User: The target is a bacterial putative SnoaL-like aldol condensation-catalyzing enzyme.

Target sequence: MKKAGFTFSFILLFAFNSFSQDQKAMLFSKDPQLAKNKKLVYDFWREVLEGGHLDLASKYLLPTYIQHNPNVPTGRQGFIDFFSKFAKPRVISATIKENLISIVAEGDLVVLSFKEEHPDPKAPGKKYTTTSFDMLRIENNKIAEHWDSALKE

Starting nanobody, numbered sequentially: QVQLQESGGGLVQAGGSLRLSCAASGSIGPRYGMGWYRQAPGKEREFVAGIIGTGITNYADSVKGRFTISRDNAKNTVYLQMNSLKPEDTAVYYCAVNRVIIRGFRPELAEKPLYWGQGTQVTVSS

In silico complex, binder last:
Amino acid sequence: MKKAGFTFSFILLFAFNSFSQDQKAMLFSKDPQLAKNKKLVYDFWREVLEGGHLDLASKYLLPTYIQHNPNVPTGRQGFIDFFSKFAKPRVISATIKENLISIVAEGDLVVLSFKEEHPDPKAPGKKYTTTSFDMLRIENNKIAEHWDSALKE
Amino acid sequence: QVQLQESGGGLVQAGGSLRLSCAASGSIGPRYGMGWYRQAPGKEREFVAGIIGTGITNYADSVKGRFTISRDNAKNTVYLQMNSLKPEDTAVYYCAVNRVIIRGFRPELAEKPLYWGQGTQVTVSS
Repeated sequence: MKKAGFTFSFILLFAFNSFSQDQKAMLFSKDPQLAKNKKLVYDFWREVLEGGHLDLASKYLLPTYIQHNPNVPTGRQGFIDFFSKFAKPRVISATIKENLISIVAEGDLVVLSFKEEHPDPKAPGKKYTTTSFDMLRIENNKIAEHWDSALKE
Repeated sequence: QVQLQESGGGLVQAGGSLRLSCAASGSIGPRYGMGWYRQAPGKEREFVAGIIGTGITNYADSVKGRFTISRDNAKNTVYLQMNSLKPEDTAVYYCAVNRVIIRGFRPELAEKPLYWGQGTQVTVSS
């Protein structure tokens, strides 16, 4: 009877550290402007989208930002008016709580990808996984444009 | 506490139509949506349709194009118009209230309802 239990504990600890450091590592770029663009979008996700602090929308969104999700109005005021119906301010998390896979930046674009789990309609009691993507264009150190793959309805 | 009262169930022949209603006893704020679920004998309760405060709707694949969810905010009532009914639509239909959650830029109904109605039987004969 043996020492296998110690090895399991170390693996668990590395998994937790890796997850936290993975988001921090995702913000890195050798290009300072790309790193800044990634951080802007990351903080917008934490503070405004997840945190519900719509009073901070002007910190991140251009007044005339363009929205391509067919269910969300274009314009910063349109964003605020729409989400004010649902949002509840809460403590801002140090990290994005959604299951973030990556943040990449190139030129004036930032793309985030997320792992999503949903109930499987063909296998009761089980879930399936899928991926969602968000693309944002940065202009004048603010978000100028947003795309996702939402369908109308 | 919100109380939900379904009505409009009954017996109908295949190809027919029914309209279900669900009246809520109190105001349903915009942070909440309403949905219809159904449970056939021996099966688990399944999602049918949902609607949130902005009018965004969502449907199970099995009912898309045949069923339409709508609401009357002044009456705190949601409706399910069911057309082209099939024997496999036979079930007890439940109205429910769900929280709205936000995933990125997408408001969605939370998976688990907060409140359930008592249910109304729909029977589709062949």

Model: Every structure and outcome here comes from computational prediction, and none is confirmed by experiment.

User: How does the binder fare with T54F/I56Y/I102W?

Model: This mutant scores below the starting design, which remains the incumbent. In CDR3, Trp102 adds target Phe82 to isoleucine's partners, Phe83 and Phe86, but binder Val100 and Pro107 lose their hold on that aromatic patch. In CDR2, position 54 also leaves it, and Tyr56 trades target Phe82 for Asn71. Three larger rings may crowd the surface.

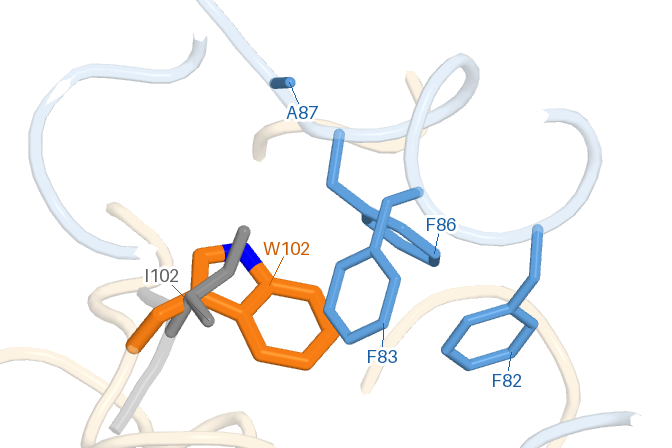
I102W beside target Phe82, Phe83, Phe86 and Ala87, with the old side chain gray, the new one orange and target residues blue. Dashes in these pictures mark polar contacts in a single prediction; a bond that most other predictions lack is treated as absent in the text.

User: What about P30S/G53L/P107V?

Model: It scores above the start and becomes the incumbent. Ser30 in CDR1 keeps proline's contact with target Lys85 and adds a hydrogen bond to its backbone, which proline cannot donate. Val107 still covers target Phe82 and Phe86, while Leu53 has no consistent partner. The new bond may help, though its effect is not isolated.

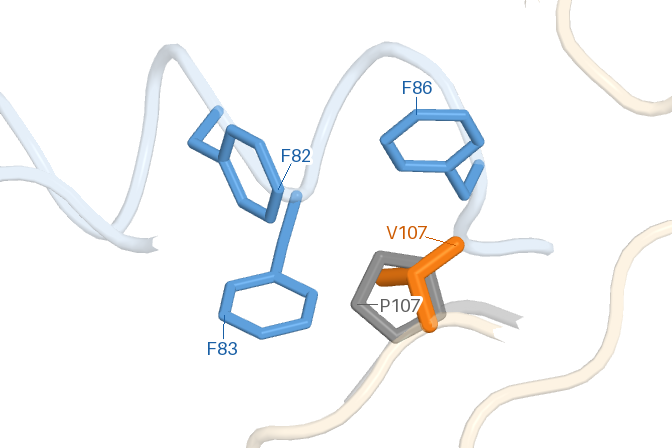
P107V with target Phe82, Phe83 and Phe86.

User: And R31L/I52F/V107F?

Model: That scores far below the incumbent. Phe107 reaches target Phe83 as well as valine's partners, but binder positions 31, 52 and 100 all lose target Phe86, and Ser30 lets go of target Lys85. The added bulk plausibly pushes the loops off this helix.

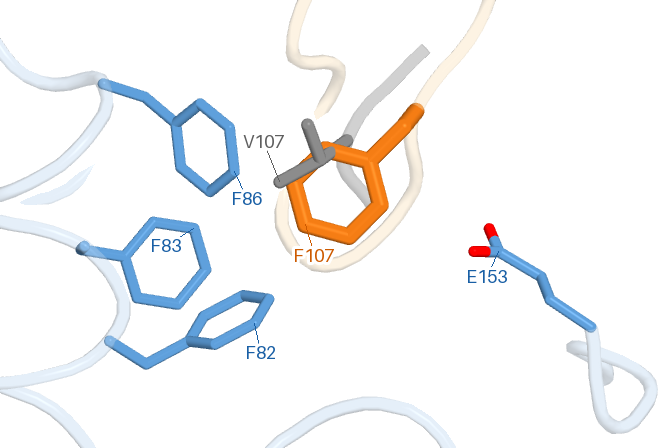
V107F with target Phe82, Phe83, Phe86 and Glu153.

User: What does T54D/N58S do?

Model: The pair scores above the incumbent and is kept. Asp54 gives up threonine's contacts with target Lys85 and Phe86, and binder Leu53 takes them over, perhaps offering a better hydrophobic fit. Binder Ile56 exchanges target Glu153 for Asn71. Ser58, like the asparagine before it, only grazes target Glu153.

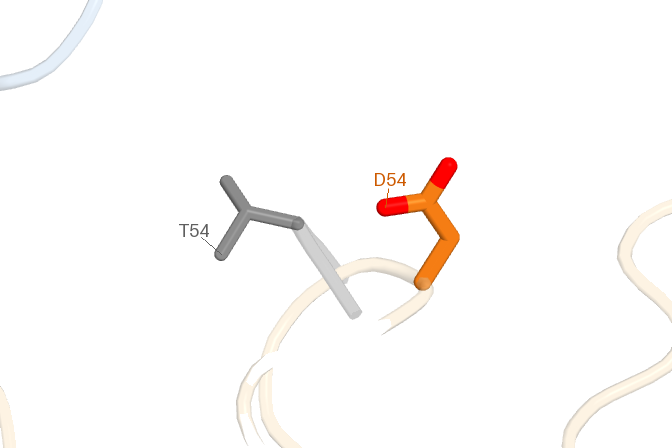
T54D, with the old binder laid onto the new pose and no target residue near enough to draw.

User: How about S30Y/R103I/F105E?

Model: This mutant scores far below the incumbent. The prediction cannot place it reliably, so its contacts are unknown. In the incumbent, Ser30 bonds to target Lys85, Arg103 skims the area around target Glu116, and Phe105 fills a pocket of target Phe44, Trp45, Leu49, Phe79 and His146. Burying a carboxylate in that greasy pocket would probably be costly.

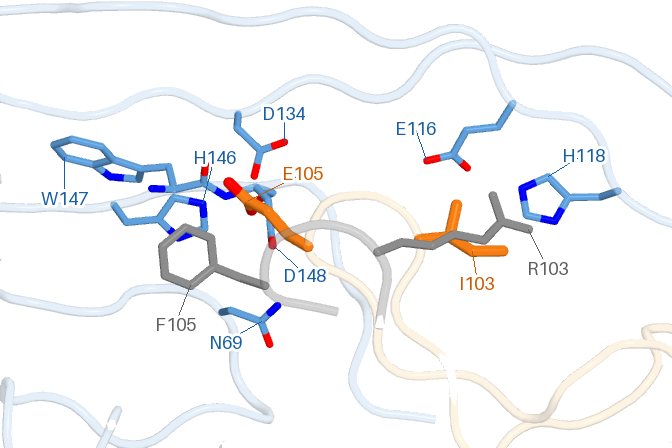
F105E/R103I laid onto the earlier design's pose, near target residues including Asn69, Glu116, Asp134 and His146.

User: What happens with R103P/F105W?

Model: It also scores far below the incumbent. Trp105 keeps the pocket contacts and adds target Gln67 and Val72, while Pro103 retains only a faint touch on target Glu98. Binder Asp54 gains a salt bridge to target Lys85, but Leu53 loses target Lys85 and Phe86. The larger ring or the rigid proline may shift how the binder sits.

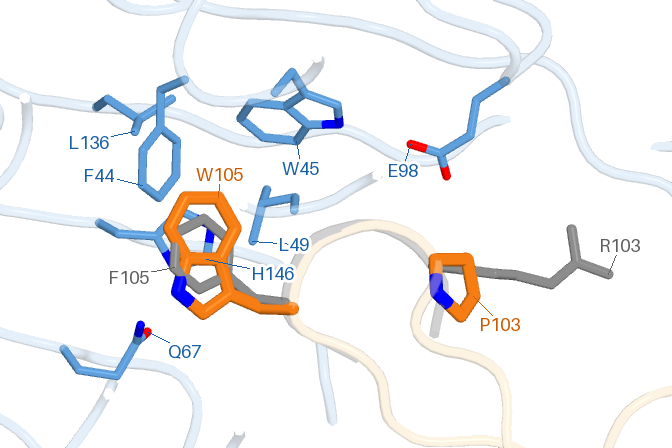
F105W/R103P among target residues including Phe44, Trp45, Leu49, Gln67 and Glu98.

User: And I52V/I56L/E108Y?

Model: Together they score far below the incumbent. Val52 and Leu56 keep the isoleucines' partners, and Tyr108 replaces a like-charge approach to target Glu116 with contact to His118. Binder Tyr59 loses its backbone hydrogen bond and packing with target Glu153, but the contacts do not readily explain so large a drop.

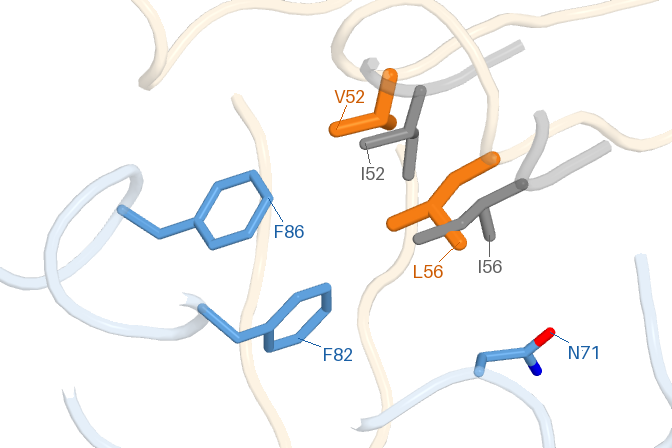
I56L/I52V with target Asn71, Phe82 and Phe86.

User: What of R99K/R103K/E108V?

Model: This one scores below the incumbent. Val108 removes the negative charge near target Glu116 but finds no partner. Position 99 stays unengaged, and Lys103 brushes only target Glu98. Binder Leu53 loses target Lys85, while framework Glu44 gains a bond to the backbone of target Gly125. No clear cause emerges.

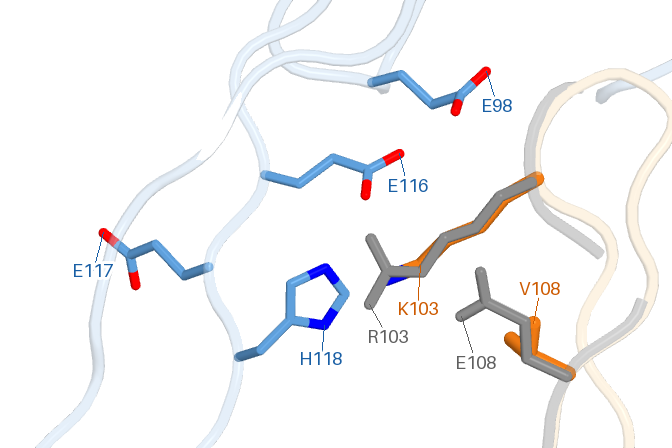
R103K/E108V with target Glu98, Glu116, Glu117 and His118.

User: How does G55Y/R99K/R103K compare?

Model: It scores above the incumbent and replaces it. Where glycine has no lasting contact, Tyr55 rests against target Asn71 and hydrogen-bonds to its backbone. The lysines make little or no contact, and binder Lys64 loses a salt bridge to target Glu153. Since both lysine substitutions also appear in the previous mutant, Tyr55 is the likeliest contributor, though it is not tested alone.

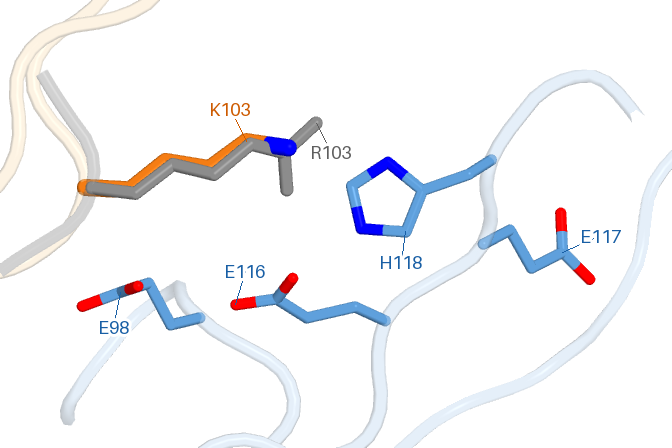
R103K with target Glu98, Glu116, Glu117 and His118.

User: What about I56F/T57I/Y59E?

Model: These substitutions score far below the incumbent. Phe56 gains contact with target Glu153, but positions 57 and 59 lose their hydrogen bonds to it, and binder Tyr55 leaves target Asn71 for Lys85. Isoleucine lacks threonine's hydroxyl, and the new glutamate may be repelled by the target's acidic C-terminus.

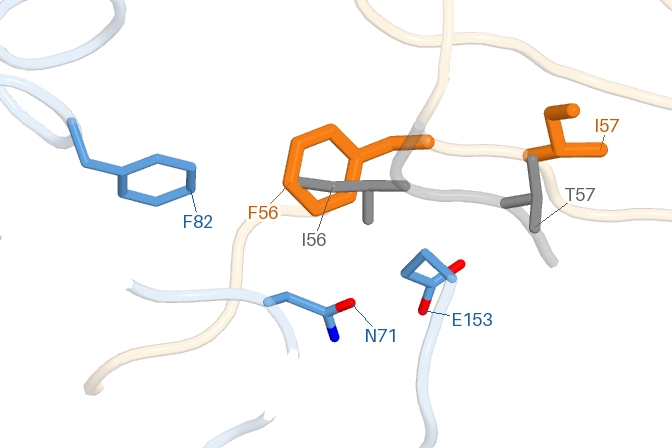
I56F/T57I with target Asn71, Phe82 and Glu153.

User: And S30A/I56L/F105V?

Model: The mutant scores below the incumbent. Val105 finds some new neighbors but loses target Phe44, Trp45 and Phe79, suggesting it is too small for the pocket. Ala30, lacking a hydroxyl, drops the bond to target Lys85. Leu56 keeps its partners, while binder Tyr55 separates from target Asn71.

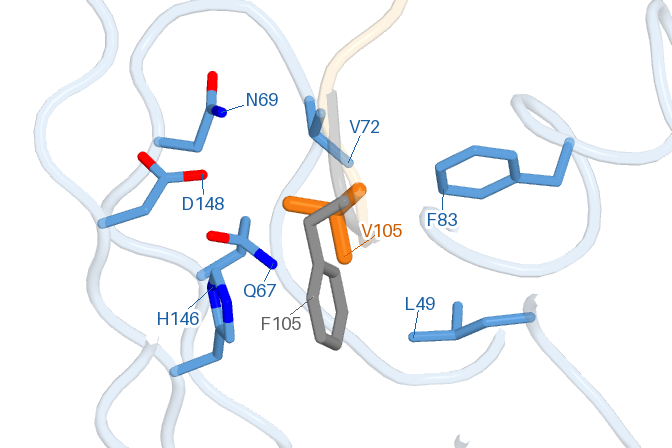
F105V among target residues including Leu49, Asn69, Val72, Phe83 and His146.

User: What does I52L/G104S do?

Model: It scores far below the incumbent. Ser104 hydrogen-bonds to target Trp45 and Glu98, which glycine merely skims. However, Leu52 loses target Phe86, and binder Tyr55 loses target Asn71. The new bonds apparently cannot offset a disturbed CDR2, and either substitution could be responsible.

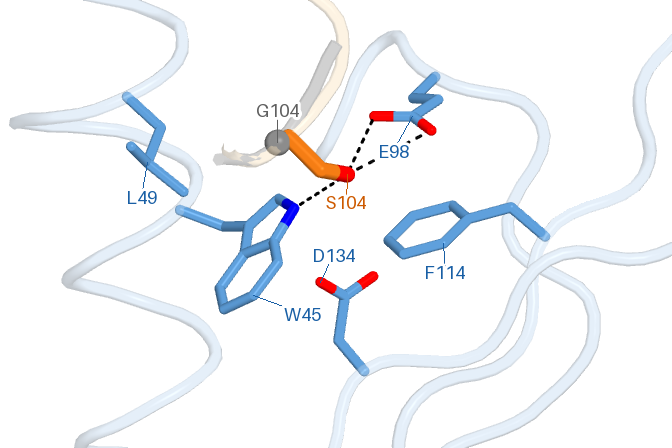
G104S with target Trp45, Leu49, Glu98, Phe114 and Asp134.

User: How about L53K/Y55R?

Model: Against the incumbent, this pair scores far below. Lys53 keeps target Lys85 and Phe86 but loses Phe82, and Arg55 forfeits tyrosine's hold on target Asn71. Binder Arg31 and Tyr59 each lose a hydrogen bond too. Positive charges probably suit this aromatic, lysine-bordered surface poorly.

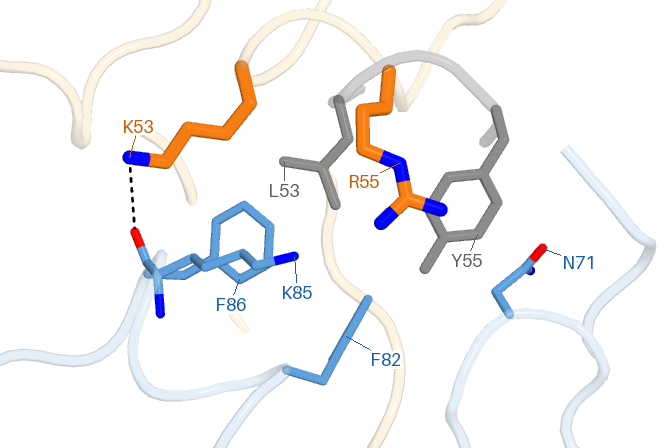
L53K/Y55R with target Asn71, Phe82, Lys85 and Phe86.

User: And L53F/Y55W/T57S?

Model: That scores below the incumbent. Phe53 and Ser57 preserve the old contacts, and Trp55 still bonds to target Asn71 while leaning on Phe82 instead. The other losses fall in CDR1, where Ser30 releases target Lys85 and Arg31 releases target Ala87. Larger CDR2 rings may displace the neighboring loop.

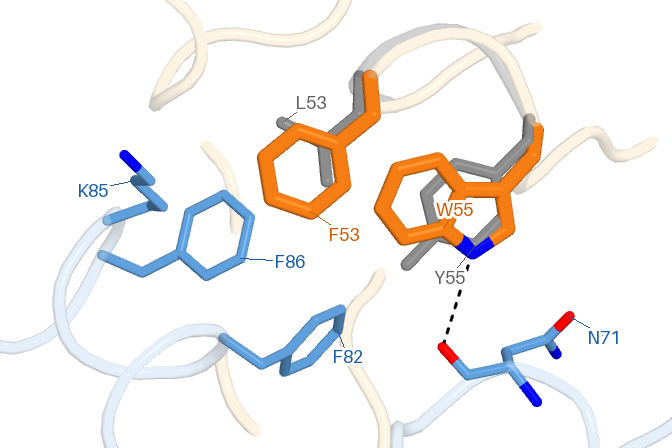
L53F/Y55W with target Asn71, Phe82, Lys85 and Phe86.

User: What happens with Y55I/S58T/F105L?

Model: It scores below the incumbent. Leu105 stays in the pocket and gains target Phe83, but no longer reaches Phe44 or Trp45. Ile55 loses target Asn71, and Thr58 remains marginal. Both aromatic side chains seem to offer reach that these aliphatic ones lack.

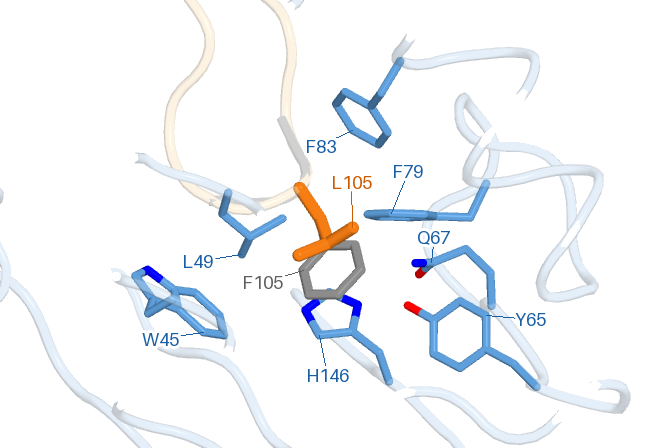
F105L among target residues including Trp45, Leu49, Phe79, Phe83 and His146.

User: Which design is best overall?

Model: The incumbent, carrying P30S/G53L/T54D/G55Y/N58S/R99K/R103K/P107V, scores far above the start and has a confidently predicted interface.

Its sequence: QVQLQESGGGLVQAGGSLRLSCAASGSIGSRYGMGWYRQAPGKEREFVAGIILDYITSYADSVKGRFTISRDNAKNTVYLQMNSLKPEDTAVYYCAVNKVIIKGFRVELAEKPLYWGQGTQVTVSS

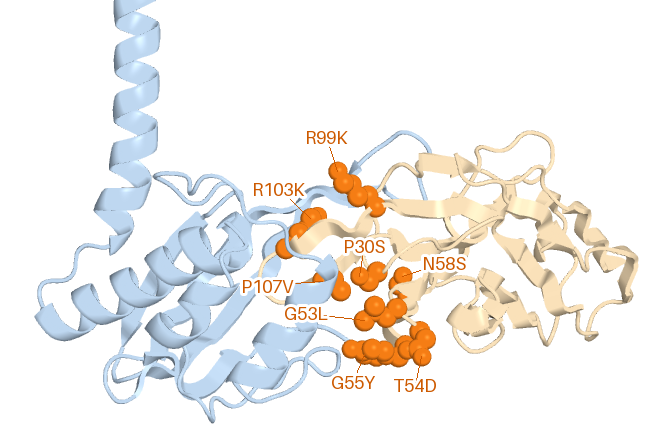
The final complex, with the target pale blue, the binder pale orange and side chains that differ from the start as orange spheres.

User: What does this target want from a binder?

Model: Because the substitutions come in groups, preferences at single positions are inferences. The predictions favor phenylalanine at binder position 105, in the pocket of target Phe44, Trp45, Leu49, Phe79 and His146; mutants with smaller, larger or charged residues there all score lower. They also favor medium-sized aliphatic side chains around target Phe82, Phe83 and Phe86, supplied by binder Ile52, Leu53, Ile56, Val100, Ile102 and Val107.

Around that core, they favor hydrogen bonds: binder Ser30 and Arg31 to the target backbone from Lys85 to Ala87, binder Tyr55 to target Asn71, and binder Thr57 and Tyr59 to target Glu153. They disfavor crowding the aromatic patch with more rings, placing positive charges at binder positions 53 and 55 together, and gaining contacts in one loop at the expense of another.